Researcher: The target is a bacterial thioredoxin, a small protein that reduces disulfide bonds, and the binder is a 79-residue minibinder.

Target sequence: MAIDATAETFDKDVQGSMTIVDFWAPWCGPCKMMEPAMQNLEKQYGDKIKFVRMNVDGNQEIAQRYKVMSVPSLVLFKDGQAKEKVTGYYPEAKLAHYFERKITE

Starting binder sequence: DEEEDVLMKVEVYKKENGKYKKILEKKERVRVKKDPFSLDFDFKSQIEELGLKEIDGDVLFFLFLRDGEIETISAIKIN

In silico complex, binder last:
């Protein structure tokens, strides 16, 4: 199960060797289309990647801190530090390829 | 990181009575990096150039098409 971060828990939630934060919003159709893929990817990669979700509605200050202007956006954290941002909707296979590459780097 | 021209379709939606209705659509050719995960697009500048802040809408969808197929979709709330 992905962690549903709040503004208060976000800094703790992103700790770990490798964390993916899925910035999303309830009004975002592409985010909803990507949700099943992200659930499957968590089942597949959850022992190597920590999965976190951040609802940008009501949390604009967190989104601004990481320069997330659009959703969906994924931000890769390593050791609690943001390293890379992936912008936009992508199908499961492309996201799996991305995660495989980051795990083996 | 070579760039290429892709078709960008921008759709503006307004929420009316709990439903989103498309109220405007624009198409532009834009230069983006060929690497699909390197979308470094200046949404703020594009919103200004297309006059999208002056449209009475709630949500923008940016669809990026490569060879007629959707490469990715980004959504921005503007109100």
């Amino acid at each position: 199960m992905a962690i549903d971060a709040t503004a208060e828990t976000f800094d703790k939630d992103v700790q770990g060797s490798m964390t993916i934060v899925d910035f999303w919003a309830p009004w975002c159709g592409p985010c909803k289309m990507m949700e099943p893929a992200m659930q499957n990817l968590e089942k597949q990669y959850g022992d190597k990647i920590k999965f976190v979700r951040m609802n940008v509605d009501g949390n604009q200050e967190i989104a601004q801190r990481y320069k997330v202007m659009s959703v969906p956006s994924l931000v890769l954290f390593k050791d609690g530090q943001a390293k890379e941002k992936v912008t936009g909707y992508y199908p499961e296979a492309k996201l799996a390829h991305y995660f495989e590459r980051k795990i083996t780097e | 990181d070579e760039e290429e021209d892709v078709l960008m379709k921008v759709e503006v939606y307004k929420k009316e009575n709990g439903k989103y209705k498309k109220i405007l659509e624009k198409k532009e050719r834009v230069r983006v990096k060929k690497d699909p995960f390197s979308l470094d697009f200046d949404f703020k500048s594009q919103i200004e150039e297309l006059g999208l802040k002056e449209i009475d809408g709630d949500v923008l969808f940016f669809l990026f098409l490569r060879d007629g197929e959707i490469e990715t979709i980004s959504a921005i709330k503007i109100n």

Where is the site?

Modeller: It spans the target's loops at Trp27, Met69 to Pro72 and Gly88 to Tyr90, the strand carrying Val86 and Thr87, and helical residues including Pro30, Lys94 and Tyr98. All structures and binding effects discussed here are inferred by computation, not measured.

Researcher: What does A75N do, in the binder's fourth strand?

Modeller: The modelled interface deteriorates sharply. Ala75 makes a backbone-to-backbone hydrogen bond with target Val71, whereas Asn75 loses it and rests against target Trp27. Binder Phe43 also leaves target Thr87, and binder Glu71 loses its salt bridge to target Lys94. The larger, polar side chain probably fits poorly where the backbones meet.

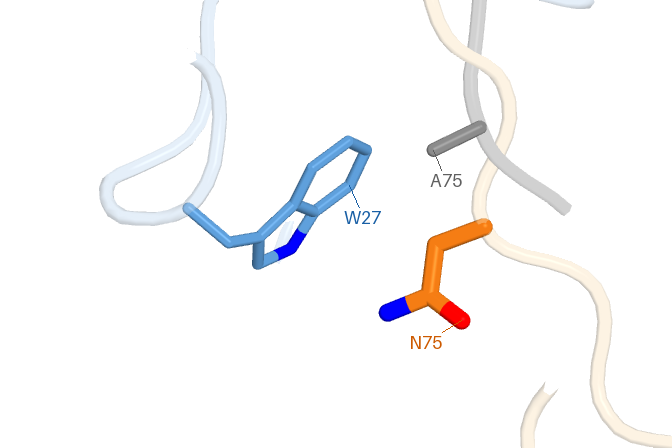
A75N beside target Trp27, with the old binder laid onto the new pose, the old side chain gray, the new one orange and target residues blue. These views use one predicted model apiece and draw its polar contacts as dashes; the text goes by what most predictions agree on, which may be fewer bonds.

Researcher: And I73T, on the same strand?

Modeller: It is predicted to destabilize the complex greatly. Thr73 keeps the backbone hydrogen bond with target Tyr89 but loses isoleucine's packing against target Pro30. Binder Ser74 gains a hydrogen bond to target Ser70, while the same Phe43 and Glu71 contacts disappear. The proline ring seems to need a larger, less polar partner than threonine.

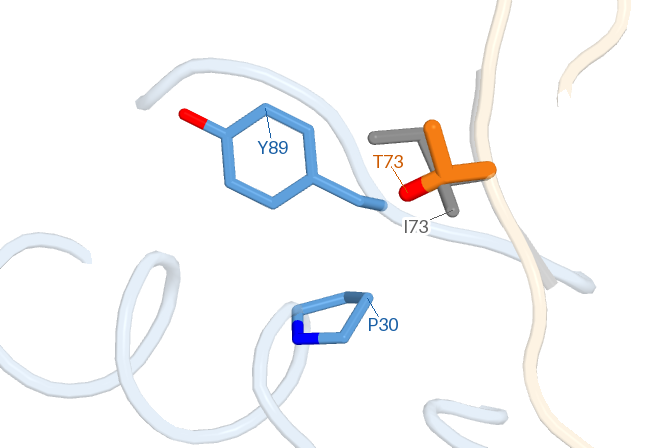
I73T with target Pro30 and Tyr89.

Researcher: How does a candidate combining L39V and T72S fare?

Modeller: Its modelled interface deteriorates. In the binder's loop, Leu39 lies against target Thr87, which the shorter valine only grazes. On the fourth strand, Ser72 still meets target Tyr90 but lacks threonine's hydrogen bond to the backbone of target Tyr89. Binder Ile73 gains packing with that tyrosine, but binder Arg66 approaches target Lys94, another positive charge. Either mutation could be responsible.

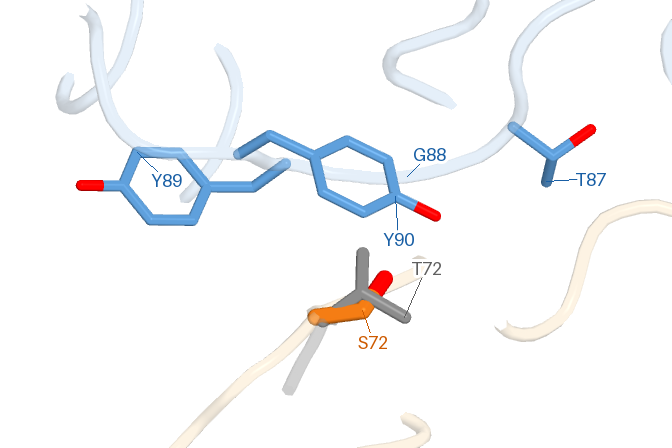
T72S with target Thr87, Gly88, Tyr89 and Tyr90.

Researcher: What about K44G, in the binder's first helix?

Modeller: The prediction is essentially unchanged. Lys44 leans on target Met69, which glycine hardly reaches, and binder Leu39 loses contact with target Thr87. Those contacts appear to contribute little. The starting design remains the current lead.

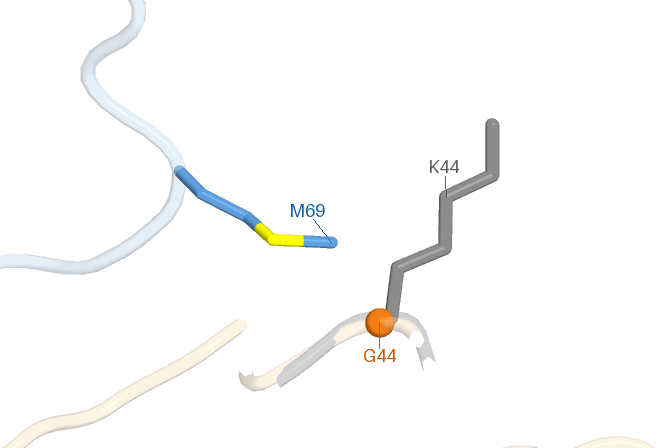
K44G with target Met69.

Researcher: What happens with F37Q and I76W together?

Modeller: They are predicted to destabilize the complex severely. In the current lead, loop residue Phe37 nestles among target Val86, Tyr90, Lys94 and Tyr98, while strand residue Ile76 covers target Met69 and Ser70. The candidate cannot be placed reliably, so its contacts are unknown. Glutamine may be too polar, tryptophan too bulky, or both.

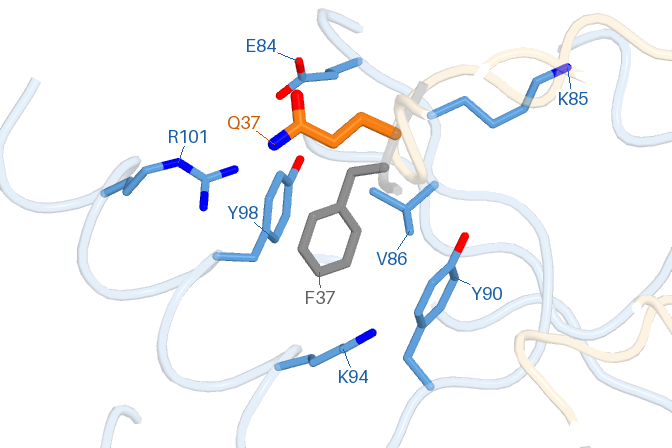
F37Q with target residues including Val86, Tyr90, Lys94 and Tyr98.

Researcher: And F37D alone?

Modeller: Here the modelled interface deteriorates. Of phenylalanine's packing partners, Asp37 retains only target Tyr98. It forms a salt bridge with target Arg101 but sits near the similarly charged target Glu84. Binder Pro36 loses its backbone hydrogen bond to target Tyr90, and binder Leu39 leaves target Thr87. The salt bridge apparently cannot repay the lost nonpolar packing and likely repulsion.

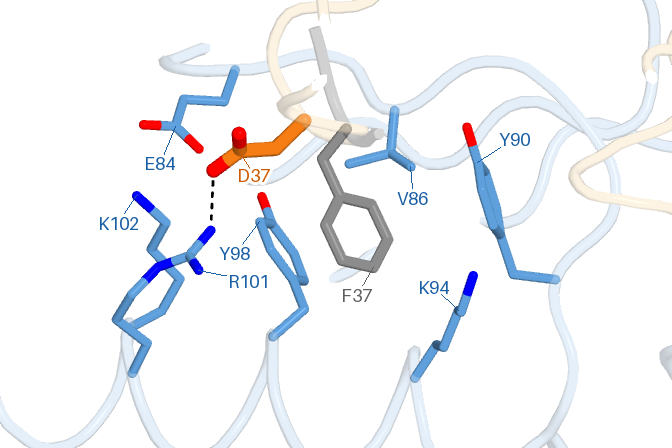
F37D with target residues including Glu84, Tyr90, Tyr98 and Arg101.

Researcher: What does K44R do?

Modeller: The modelled interface holds about steady. Arginine lies against target Met69 as lysine does, offering a similarly long, positive side chain. Since glycine is also tolerated, this position seems permissive. Lys44 stays.

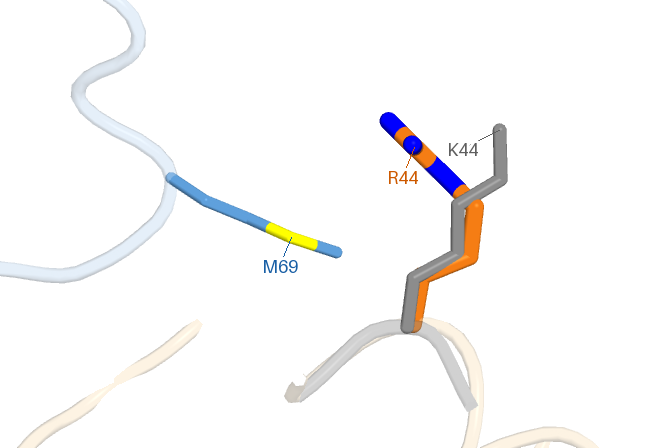
K44R with target Met69.

Researcher: How about F37M?

Modeller: This mutation is predicted to stabilize the complex, and the candidate becomes the current lead. Met37 keeps phenylalanine's contacts with target Tyr90, Lys94 and Tyr98, though not Val86. A flexible hydrophobic chain may settle more comfortably against the tyrosines, but the contacts alone do not explain the gain.

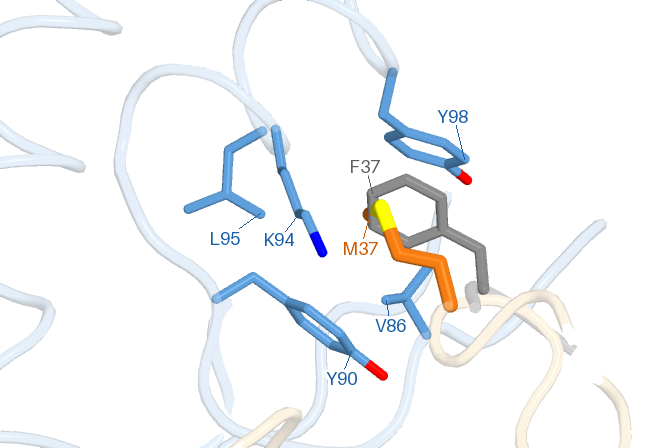
F37M with target Val86, Tyr90, Lys94, Leu95 and Tyr98.

Researcher: What follows from adding F61V and I73T?

Modeller: The modelled interface deteriorates drastically. Binder Phe61, on the third strand, and Ile73 both touch target Pro30 in the current lead, and with both replaced no dependable arrangement emerges. I73T is a plausible cause given its effect alone, but this pair cannot reveal what F61V contributes.

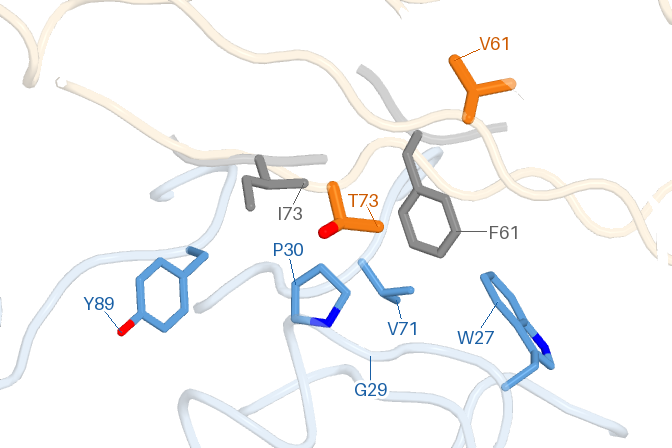
I73T and F61V, with the candidate laid onto the earlier design's pose, near target Trp27, Pro30, Val71 and Tyr89.

Researcher: And S38D, in the binder's loop?

Modeller: Predicted stability stays about the same. Neither serine nor aspartate makes a lasting contact with the target, so the added charge probably has little to act on.

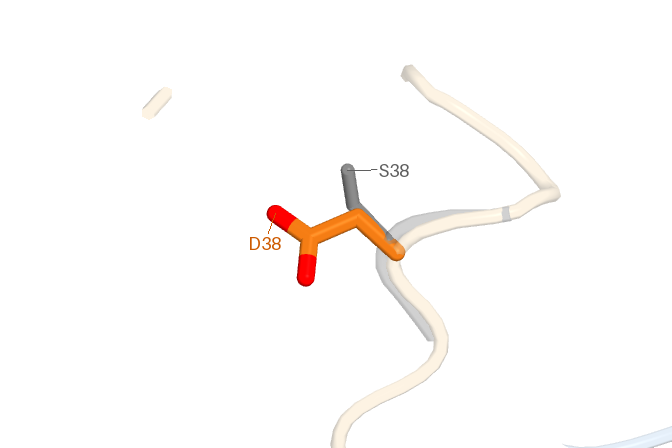
S38D, with no target residue close enough to be drawn.

Researcher: Suppose S38D comes with K19E, on the second strand?

Modeller: That leaves the modelled interface much as it is. Neither position engages the target consistently, before or after, which may be why even a charge reversal is tolerated. Neither mutation is carried forward.

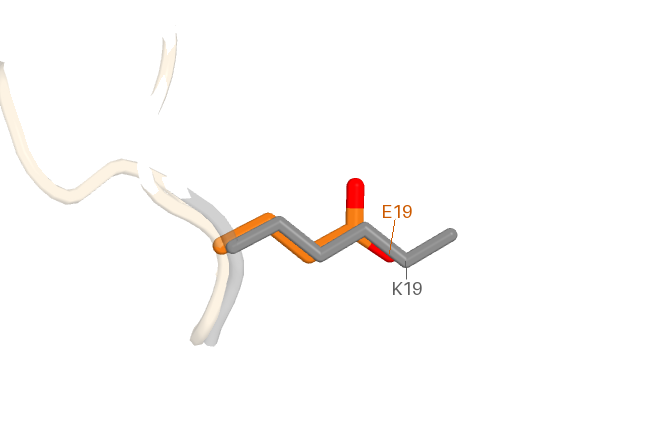
K19E, with no target residue near enough to be shown.

Researcher: What does F61V do by itself?

Modeller: The modelled interface improves, so F61V joins F37M in the current lead. Val61 gives up phenylalanine's contact with target Pro30 and finds no regular partner. Meanwhile binder Ile73 gains packing against target Tyr89, and binder Met37 loses target Lys94. Removing the ring may let the fourth strand settle better. This also points to I73T as the main liability in the earlier pair.

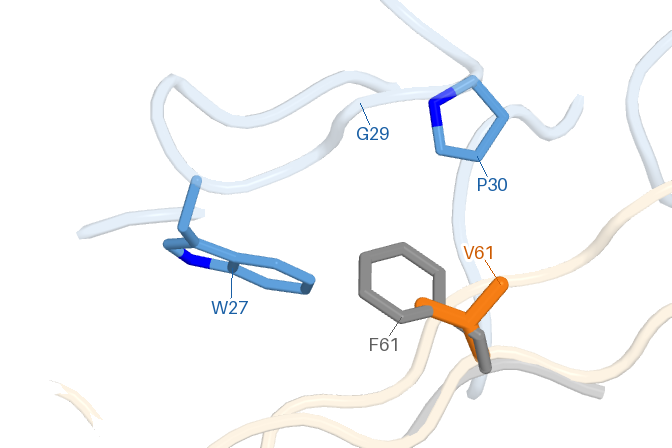
F61V with target Trp27, Gly29 and Pro30.

Researcher: How does A75M compare with that lead?

Modeller: It is predicted to destabilize the complex. Ala75 now touches target Pro30 besides bonding to the backbone of target Val71. Methionine keeps both interactions and reaches target Trp27 and Cys28, but binder Tyr20 loses its packing with Trp27, as does binder Ile73 with target Tyr89. The extra bulk seems to displace neighbours, and together with A75N this suggests a preference for a small residue.

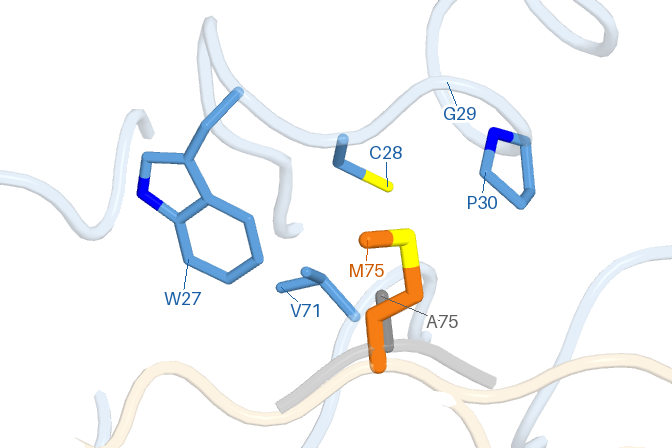
A75M with target Trp27, Cys28, Gly29, Pro30 and Val71.

Researcher: What about L39M with E71L?

Modeller: Together they are predicted to stabilize the complex, and both enter the current lead. Binder position 39 by now has no persistent target contact, as leucine or methionine. On the fourth strand, Leu71 trades glutamate's salt bridge with target Lys94 for a glancing touch on target Tyr89 and Tyr90. A nonpolar residue may suit that aromatic edge, but the contacts offer no clear explanation, and neither mutation can be credited separately.

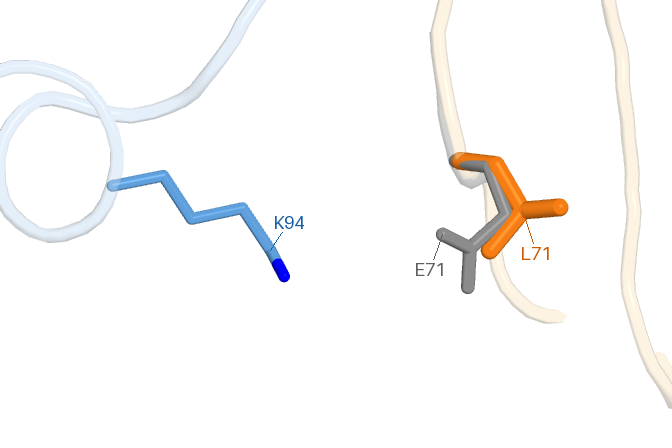
E71L with target Lys94.

Researcher: And P36W with S74T?

Modeller: With this pair, the modelled interface deteriorates. Trp36 spreads over target Val86, Tyr90 and Tyr98 but loses proline's backbone hydrogen bond to Tyr90. Where Ser74 only skims the target, Thr74 packs against target Ser70 and hydrogen bonds to it and to the backbone of target Val71. Binder Ile73, however, loses its packing with target Tyr89. The new contacts may disturb the fit of the loop or the strand, and the two effects cannot be separated.

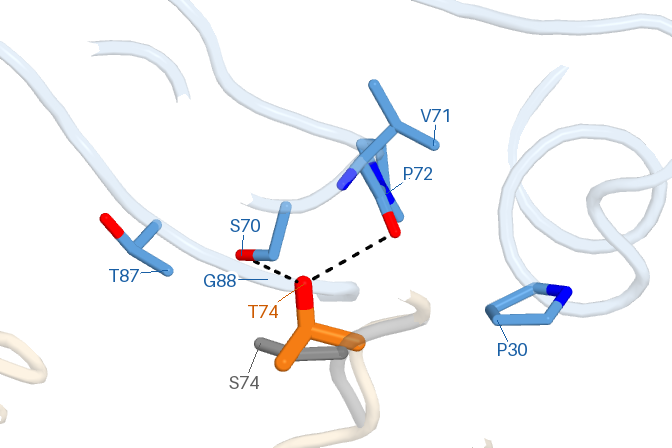
S74T with target residues including Ser70, Val71, Thr87 and Gly88.

Researcher: How does a candidate with F43I and I76A do?

Modeller: It is predicted to destabilize the complex. Helix residue Phe43 contacts target Met69 and Thr87, whereas Ile43 meets target Ser70 instead. Ala76 retains Ser70 but loses the contact Ile76 has with Met69. Uncovering that hydrophobic methionine is a likely cost, though each mutation's share is unknown.

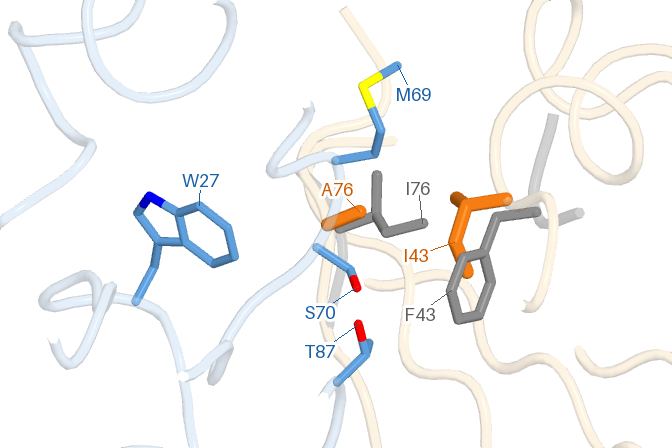
I76A and F43I with target Trp27, Met69, Ser70 and Thr87.

Researcher: Which design is best overall?

Modeller: The one carrying F37M, L39M, F61V and E71L. Its modelled interface improves greatly on the start and is predicted with confidence.

Its sequence is: DEEEDVLMKVEVYKKENGKYKKILEKKERVRVKKDPMSMDFDFKSQIEELGLKEIDGDVLVFLFLRDGEILTISAIKIN

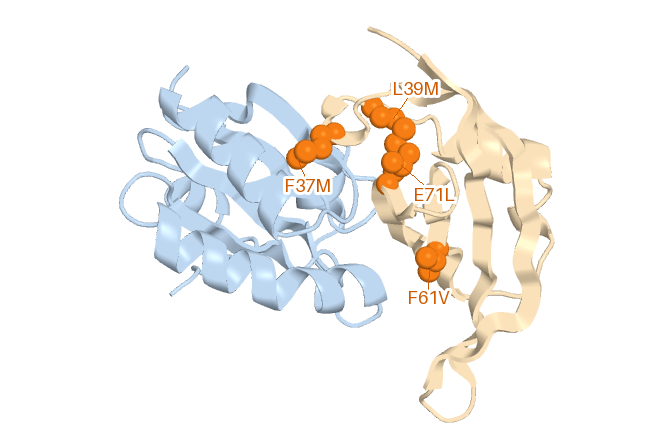
The whole final complex, with the target pale blue, the binder pale orange and side chains that differ from the start as orange spheres.

Researcher: So what does this target want from a binder?

Modeller: The predictions favor a strand held by backbone hydrogen bonds, from binder Ile73 to target Tyr89 and from binder Ala75 to target Val71. Position 73 suits a hydrophobic side chain, which in the best design meets target Pro30, Met33 and Tyr89, while position 75 suits a small one. Binder Thr72 adds a hydrogen bond to the Tyr89 backbone.

Around that strand, they favor nonpolar cover. Binder Met37 lies against target Val86, Tyr90 and Tyr98 in the best design, with binder Pro36 alongside. Binder Phe43 and Ile76 cover target Met69, and binder Tyr20, Val59 and Lys77 flank target Trp27. Valine is preferred to phenylalanine at binder position 61, and Met39 and Leu71 are supported only as a pair. Binder positions 19, 38 and 44 tolerate the mutations tried.

The predictions argue against threonine at binder position 73, bulk at 75, aspartate at 37, and shrinking 43 and 76 together. They also give no reason to pursue extra contacts for their own sake, since candidates that add contacts while disturbing the packing of Ile73 fare worse.